# Mutating a nanobody against an archaeal thioredoxin-like protein

The starting design is a 115-residue nanobody that sits against helices and the C-terminal tail of a thioredoxin-like fold domain-containing protein from a Thermoprotei archaeon.

Target: MHVLEIILPYDVDPELEEKYRRLKYMVKAEVKVVTVNYSTFKEYLEYIKEMYGGRRLVEYIYVDAEDLPVFILDGQVIVEGNYPEVYELLELLRYYGIRTRRKRQYVF

Starting binder: QVQLQESGGGLVQPGGSLRLSCAASGSDVDEYFTGWYRQPPGKQREWVATIIDDGESDYADSVKGRFAISRDNAKNTVYLQMNDLKPEDTAVYYCNAWDVDDESWGQGTQVTVSS

Structure prediction before any mutation:
């Protein structure tokens, strides 16, 4: 099963955080949304580095908190430093081969 | 644009049951993800349950096994059956419907669980 991890700064707009948490209903992937501050960001990156070791993700671990948010699909960073709209993220996930739900509102 | 109206809140004793209703108008409710949220006194709004457009449901851990969300498409209404109610379930309950482009909230209905 594919895993999408979304790492957000702890002070993110709660409405935007909720929109990203709802992605789990729209995609065939496990969606994990994590909010971090500077100290927990470093700890979380070390966790991901060990989980996915040997991937290009390791090279992004040296970025600091100003590079948030970060979207990681199966250990690969697919978005950093910006907040995509939900429809843009769904299109990007389809490009990476993630199945999305086939209701009319998600098929463009 | 879908419009939502909650009903069914009230005062109930611990261990009791209530059924909340969320009547939708302006659009068919089965074209949206629909959820229930609640705001306990003095706390932030928290998610309770979601029913997705194909009818599958999801629940917060705190209500699993006690609450059941359902949808009646003929009545264009979503329900929240709340069983084995506890004082910590006291809150204003809001119905919410959303899709990729849009989101609507009801006005809320008060549920109070007290002896």
């Amino acid at each position: 099963m594919h895993v999408l991890e979304i790492i957000l700064p702890y002070d993110v707009d709660p409405e935007l955080e909720e929109k990203y948490r709802r992605l789990k209903y729209m995609v065939k992937a496990e969606v994990k949304v994590v909010t971090v501050n500077y100290s927990t960001f470093k700890e979380y990156l070390e966790y991901i580095k060990e989980m996915y070791g040997g991937r290009r993700l390791v090279e992004y671990i040296y970025v600091d908190a100003e590079d948030l948010p970060v979207f990681i699909l199966d250990g690969q960073v697919i978005v950093e430093g910006n907040y995509p709209e939900v429809y843009e993220l769904l299109e990007l996930l389809r490009y990476y081969g993630i199945r999305t739900r086939r209701k009319r509102q998600y098929v463009f | 644009q879908v419009q939502l109206q909650e009903s069914g809140g009230g005062l109930v004793q611990p261990g009791g049951s209530l059924r909340l209703s969320c009547a939708a108008s302006g659009s068919d409710v089965d074209e949206y993800f629909t959820g229930w949220y609640r705001q306990p006194p003095g706390k932030q709004r928290e998610w309770v349950a979601t029913i997705i457009d194909d009818g599958e449901s999801d629940y917060a851990d705190s209500v699993k096994g006690r609450f059941a969300i359902s949808r009646d498409n003929a009545k264009n209404t979503v329900y929240l059956q709340m069983n084995d109610l506890k004082p910590e379930d006291t809150a204003v309950y809001y119905c919410n419907a959303w899709d990729v482009d849009d989101e609507s909230w009801g006005q809320g209905t008060q549920v109070t669980v007290s002896s």

Numbering is sequential along each chain and follows no antibody scheme. Binder F33, T50, I52, D58 and W98 surround target Y25, while binder Y37, N96, W98 and E103 engage target R22. All structures and outcomes here are computed predictions, untested by experiment. Each mutant is made from the best binder so far, the baseline, and compared with it.

## D58E+D99A

Binder D58 contacts target K24 and Y25; D99 has no steady partner. Is the predicted effect on affinity positive, negative or null?

Negative, most likely. E58 keeps the salt bridge and hydrogen bond but stops packing against target Y25, while A99 meets target Q105. The longer acid may fit less snugly.

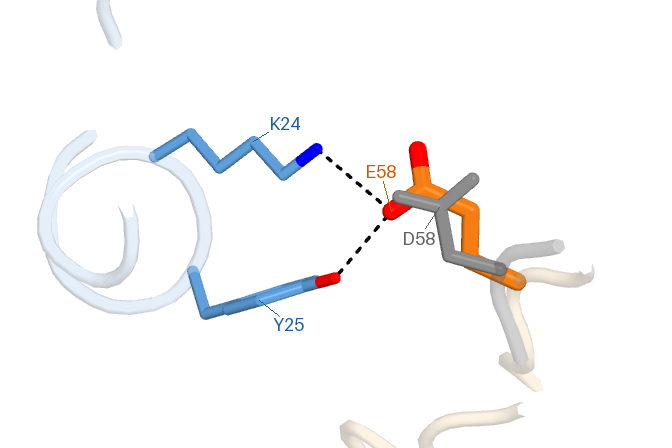
D58E beside target K24 and Y25, with the old side chain gray, the new one orange and target residues blue. The close-ups each come from a single predicted structure, whose polar contacts are dashed; the discussion ignores those that don't recur across predictions.

## E31D+Y32R

Binder E31 grazes target R104, and Y32 makes no lasting contact. Are these mutations likely to harm binding?

No, they are predicted to be neutral. D31 gains a backbone hydrogen bond with target R102, but R32 finds no partner.

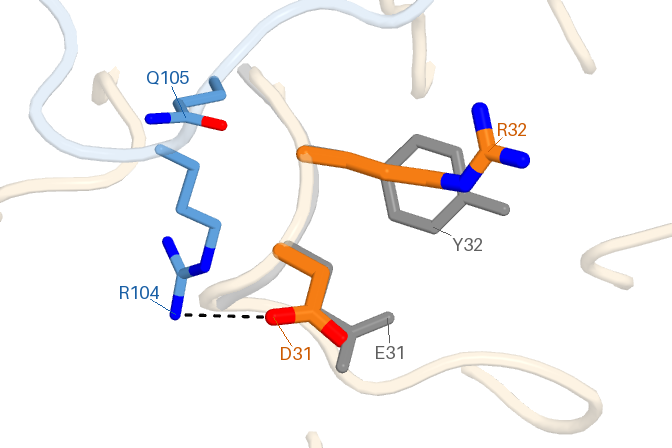
E31D+Y32R near target R104 and Q105.

## N96Y+V100Y

Binder N96 hydrogen-bonds to target R22, and V100 rests against target M26, Y87 and Y106. Would two tyrosines hold the target more firmly?

No, less firmly, as modelled. Y96 retains the bond, while Y100 contacts target Y87, L90, R94 and K103. The rings may be too bulky here.

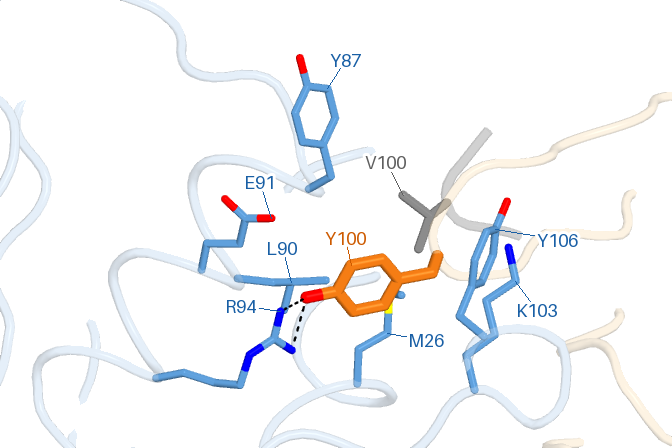
V100Y among target M26, Y87, L90, R94 and K103.

## D58I+E103L

Binder D58 and E103 form salt bridges with target K24 and R22, respectively. Do hydrophobic replacements hurt or help?

They hurt predicted binding badly, and no reliable pose emerges. Neither can pair with a positive charge, a plausible cause.

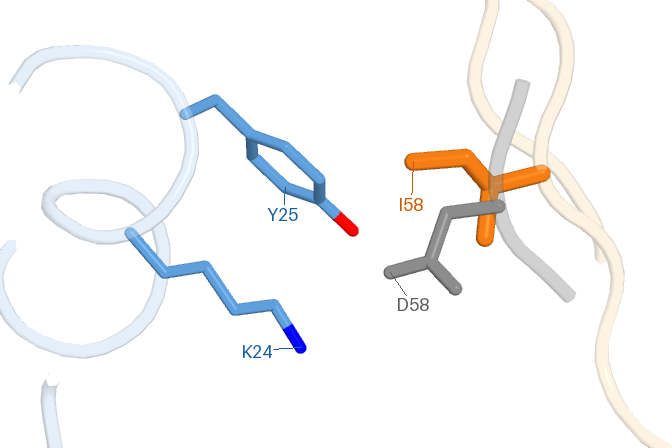
D58I with target K24 and Y25.

## I52S+W98Q

Binder I52 and W98 flank target Y25, and W98 also lies against target R22. Which way does this pair push binding?

Sharply downward in the prediction. The binder cannot be placed with confidence, perhaps because smaller, polar side chains leave target Y25 poorly covered.

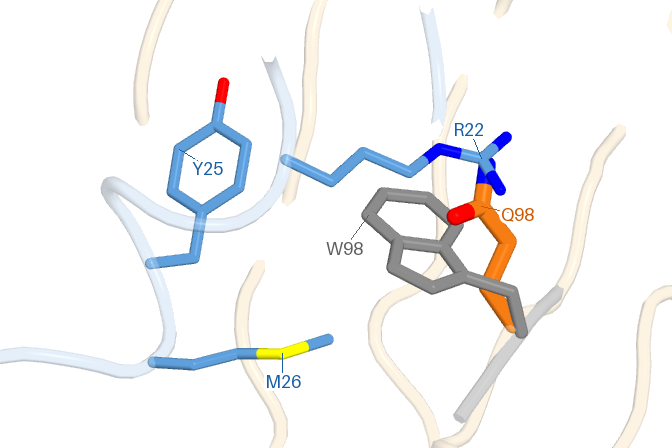
W98Q laid onto the baseline pose, with target R22, Y25 and M26.

## Y32R+D58A

Binder Y32 lacks a steady partner, whereas D58 holds target K24 and Y25. Is the expected effect on affinity positive, negative or null?

Strongly negative, with no dependable pose. Y32R was tolerated alongside E31D, so suspicion falls on losing the aspartate.

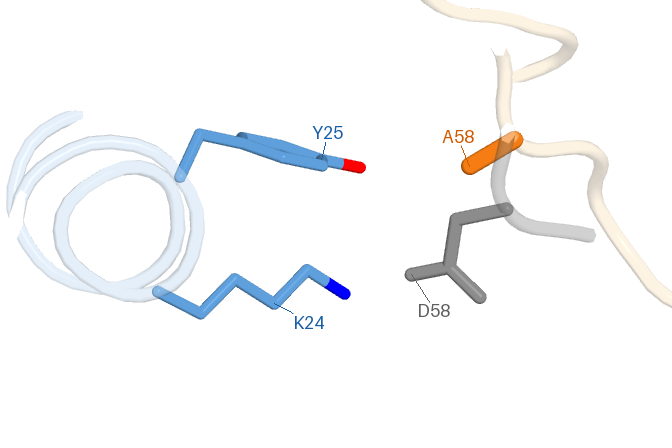
D58A with target K24 and Y25.

## T50Y+D53N

Binder T50 hydrogen-bonds to target Y25, and D53 leans on target K103. Is this mutant likely to bind less well?

Yes, predicted binding falls. Y50 hydrogen-bonds to target R22 instead, and N53 bonds to the backbone of target R102. These gains may not repay the lost bond.

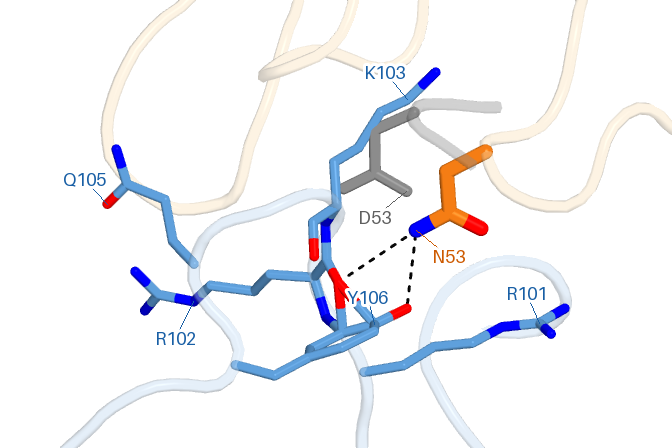
D53N beside target R101, R102 and K103.

## E56P+D101Y

Neither binder E56 nor D101 touches the target consistently. Would proline and tyrosine give a firmer hold?

Yes, the modelled hold is firmer, and this becomes the baseline. Y101 packs against target Y87, binder D53 gains a salt bridge to target K103, and P56 makes no steady contact. Aromatic packing may explain the gain, though neither mutation is tested alone.

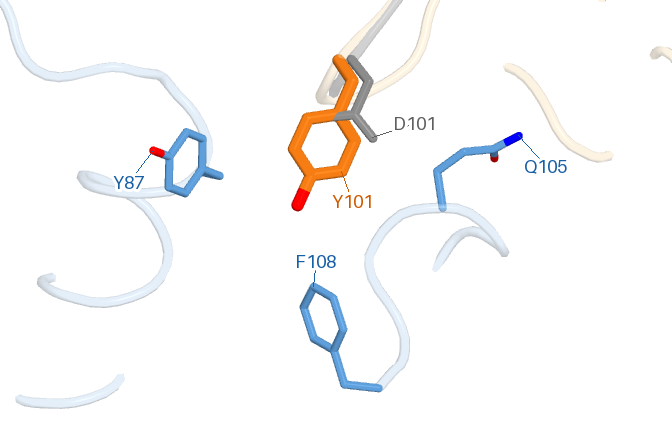
D101Y with target Y87, Q105 and F108.

## D53P+V100A

Binder D53 now pairs with target K103, and V100 touches target Y87, L90 and Y106. Do these mutations hurt or help?

They help predicted binding and are carried forward. P53 lies against target R101 and R104, and A100 forms backbone-to-backbone hydrogen bonds with target Y87 and R102. Alanine may let CDR3 approach more closely, although binder T50 loses its bond to target Y25.

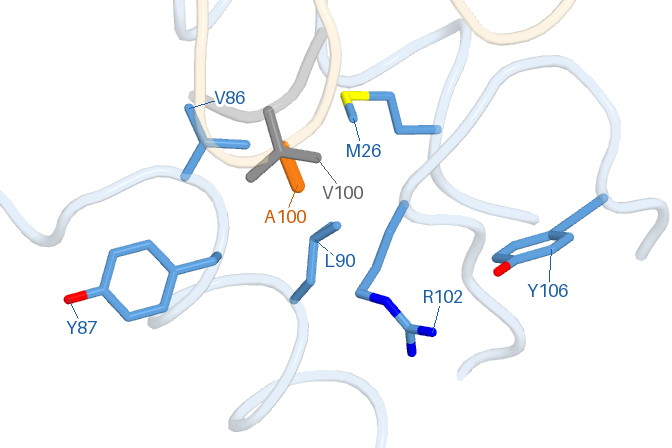
V100A among target Y87, L90, R102 and Y106.

## F33Y+W98F

Binder F33 spans target Y25, M26, R101, K103 and R104; W98 covers target R22 and Y25. In which direction does binding move?

Downward, as computed. Y33 loses target R101 and R104, and F98 trades target Y25 for M26. Ring shape seems to matter at one or both positions.

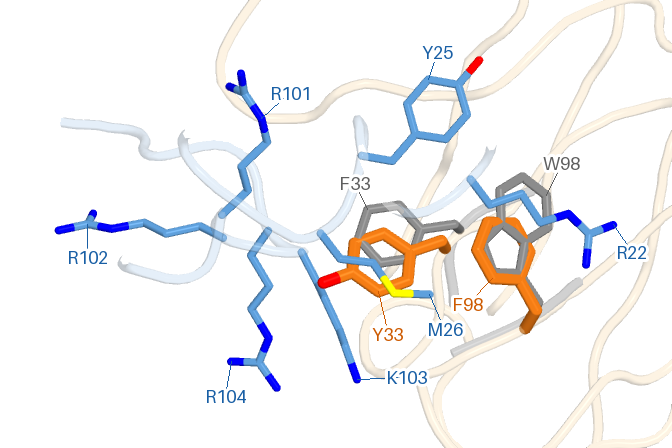
F33Y+W98F with target R22, Y25, M26 and R101 through R104.

## F33A+D58M

Binder F33 and D58 both touch target Y25, and D58 pairs with target K24. Is the predicted affinity change positive, negative or null?

Heavily negative, leaving no trustworthy pose. Removing both a ring and a charge probably dismantles the pocket around target Y25.

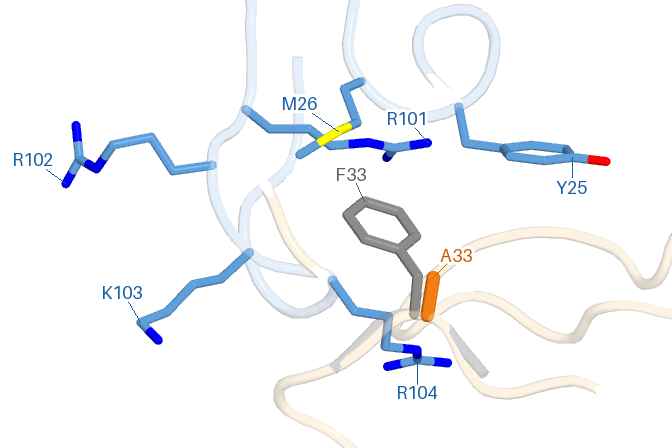
F33A laid onto the baseline pose, with target Y25, M26 and R101 through R104.

## E31D+Y101F

Binder E31 bonds to the backbone of target R104, and Y101 rests on target Y87 and R102. Are these conservative mutations likely to be harmful?

Yes, weaker binding is expected. D31 forms a salt bridge with target R104 instead, and F101 exchanges target R102 for Y106 and F108. Binder P53 and D99 lose tail contacts, suggesting a poorer fit there.

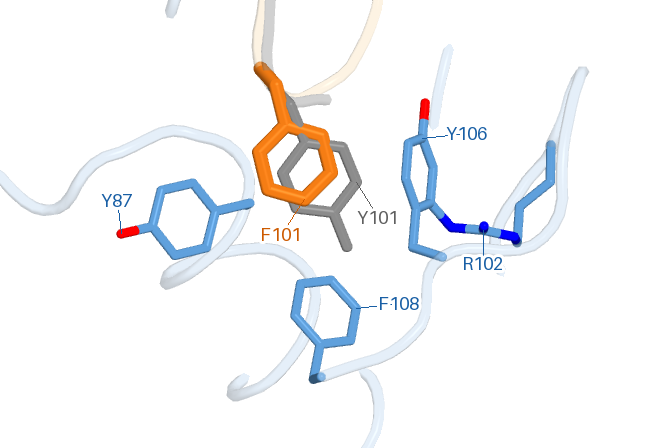
Y101F among target Y87, R102, Y106 and F108.

## Y32W+N96S

Binder Y32 brushes target R104, and N96 hydrogen-bonds to target R22. Would this mutant grip more firmly?

Yes, according to the prediction, and it becomes the baseline. Both new residues keep the old contacts, and binder T50 regains its bond to target Y25. Contacts at the mutated positions do not explain the gain.

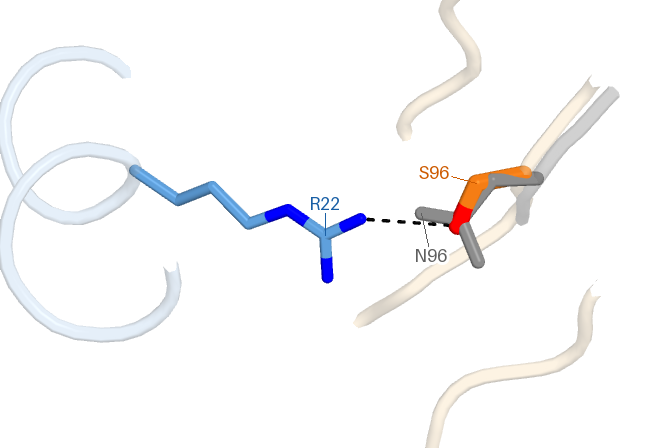
N96S beside target R22.

## W98F+E103D

Binder W98 covers target R22 and Y25, and E103 pairs with that arginine. Do smaller side chains hurt or help?

Neither, as modelled, so the baseline stands. F98 keeps both partners and adds target M26, while D103 preserves the salt bridge. A ring and an acid apparently suffice.

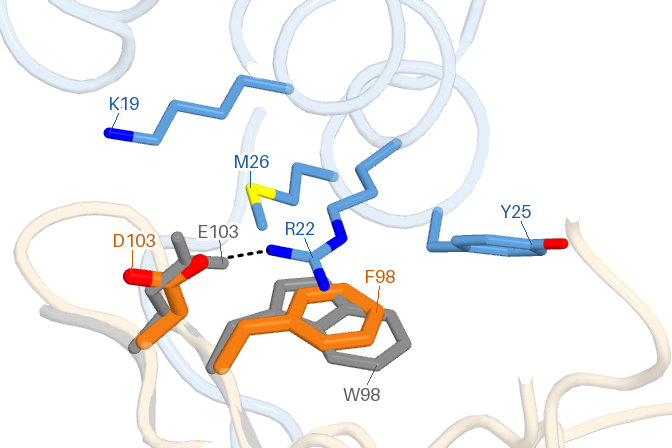
W98F+E103D with target K19, R22, Y25 and M26.

## D99T+E103I

Binder D99 now forms a salt bridge with target K103, as E103 does with target R22. Where does this pair push binding?

Downward, in the model. T99 only skims target M26, and I103 hardly reaches target R22. Losing both bridges, along with several contacts to target R104, is the likely cost.

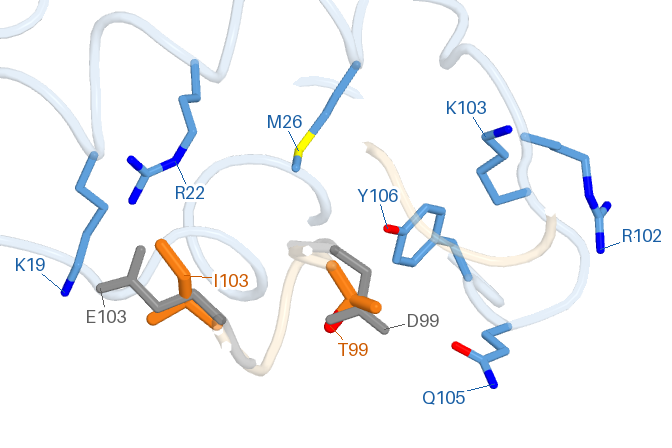
D99T+E103I with target R22, M26 and K103.

## E31D+E103D

Binder E31 contacts target R104 and Q105, and E103 pairs with target R22. Is shortening both acids positive, negative or null for predicted affinity?

Null, most likely, and neither mutation is kept. D31 hydrogen-bonds to target Q105, perhaps offsetting its lost backbone bond, and D103 retains the bridge.

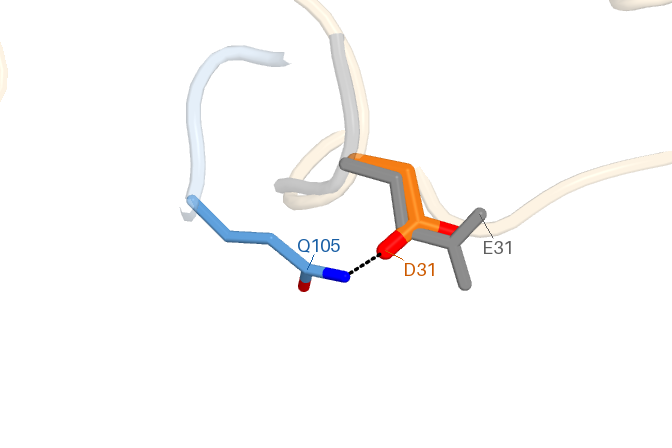
E31D beside target Q105.

## P53V+S96I

Binder P53 touches target R104, and S96 hydrogen-bonds to target R22. Are branched hydrophobic residues likely to harm binding?

No, they are computed to be neutral, leaving the baseline unchanged. V53 lies along target R102, K103 and R104, and I96 packs against target R22, possibly compensating for the missing hydrogen bond.

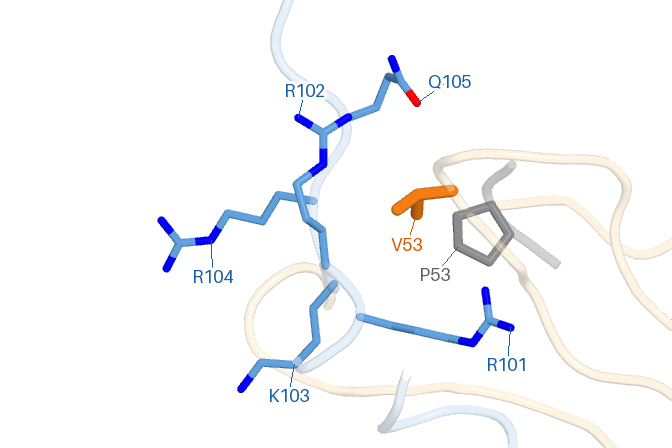
P53V along target R101 through Q105.

## D30T+D99A

Binder D30 grazes target R104 and Q105, while D99 pairs with target K103. Would the binder hold more firmly without these acids?

No, far less firmly, the model predicts. T30 has no steady partner, A99 scarcely meets target M26, and the pose shifts, with binder E31, F33 and P53 losing contacts to target R104. The lost salt bridge may have helped position the tail.

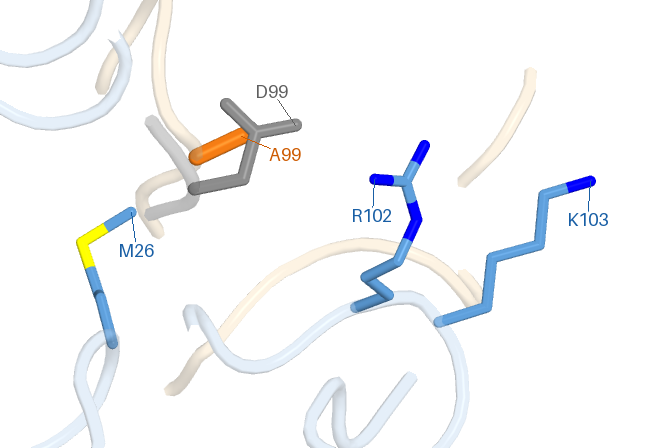
D99A with target M26, R102 and K103.

## What this target wants

The best design carries Y32W+D53P+E56P+N96S+V100A+D101Y and is predicted to bind far better than the start, with a confidently modelled interface.

Final binder: QVQLQESGGGLVQPGGSLRLSCAASGSDVDEWFTGWYRQPPGKQREWVATIIPDGPSDYADSVKGRFAISRDNAKNTVYLQMNDLKPEDTAVYYCSAWDAYDESWGQGTQVTVSS

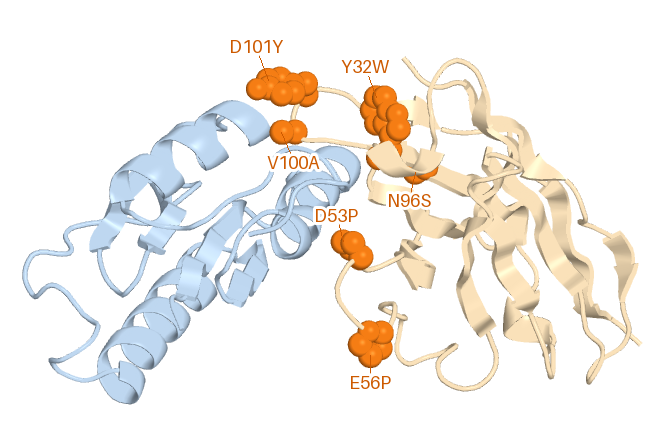
The final complex, with the target pale blue, the binder pale orange and mutated side chains as orange spheres.

The predictions favor enclosing target Y25 with binder F33, T50, I52, D58 and an aromatic residue at 98. They also favor acids at binder 54, 58, 99 and 103, facing target R101, K24, K103 and R22, respectively. Either acid serves at binder 103, whereas every mutant replacing D58 fares worse.

Near target Y87, the favored binder has a small residue at 100 and tyrosine at 101. Binder 53 and 96 tolerate some variety. Because mutations come in pairs, these individual preferences remain inferences.

The predictions argue against neutralizing the bridging acids, stripping hydrophobic side chains from around target Y25, or crowding binder 96 and 100 with large rings.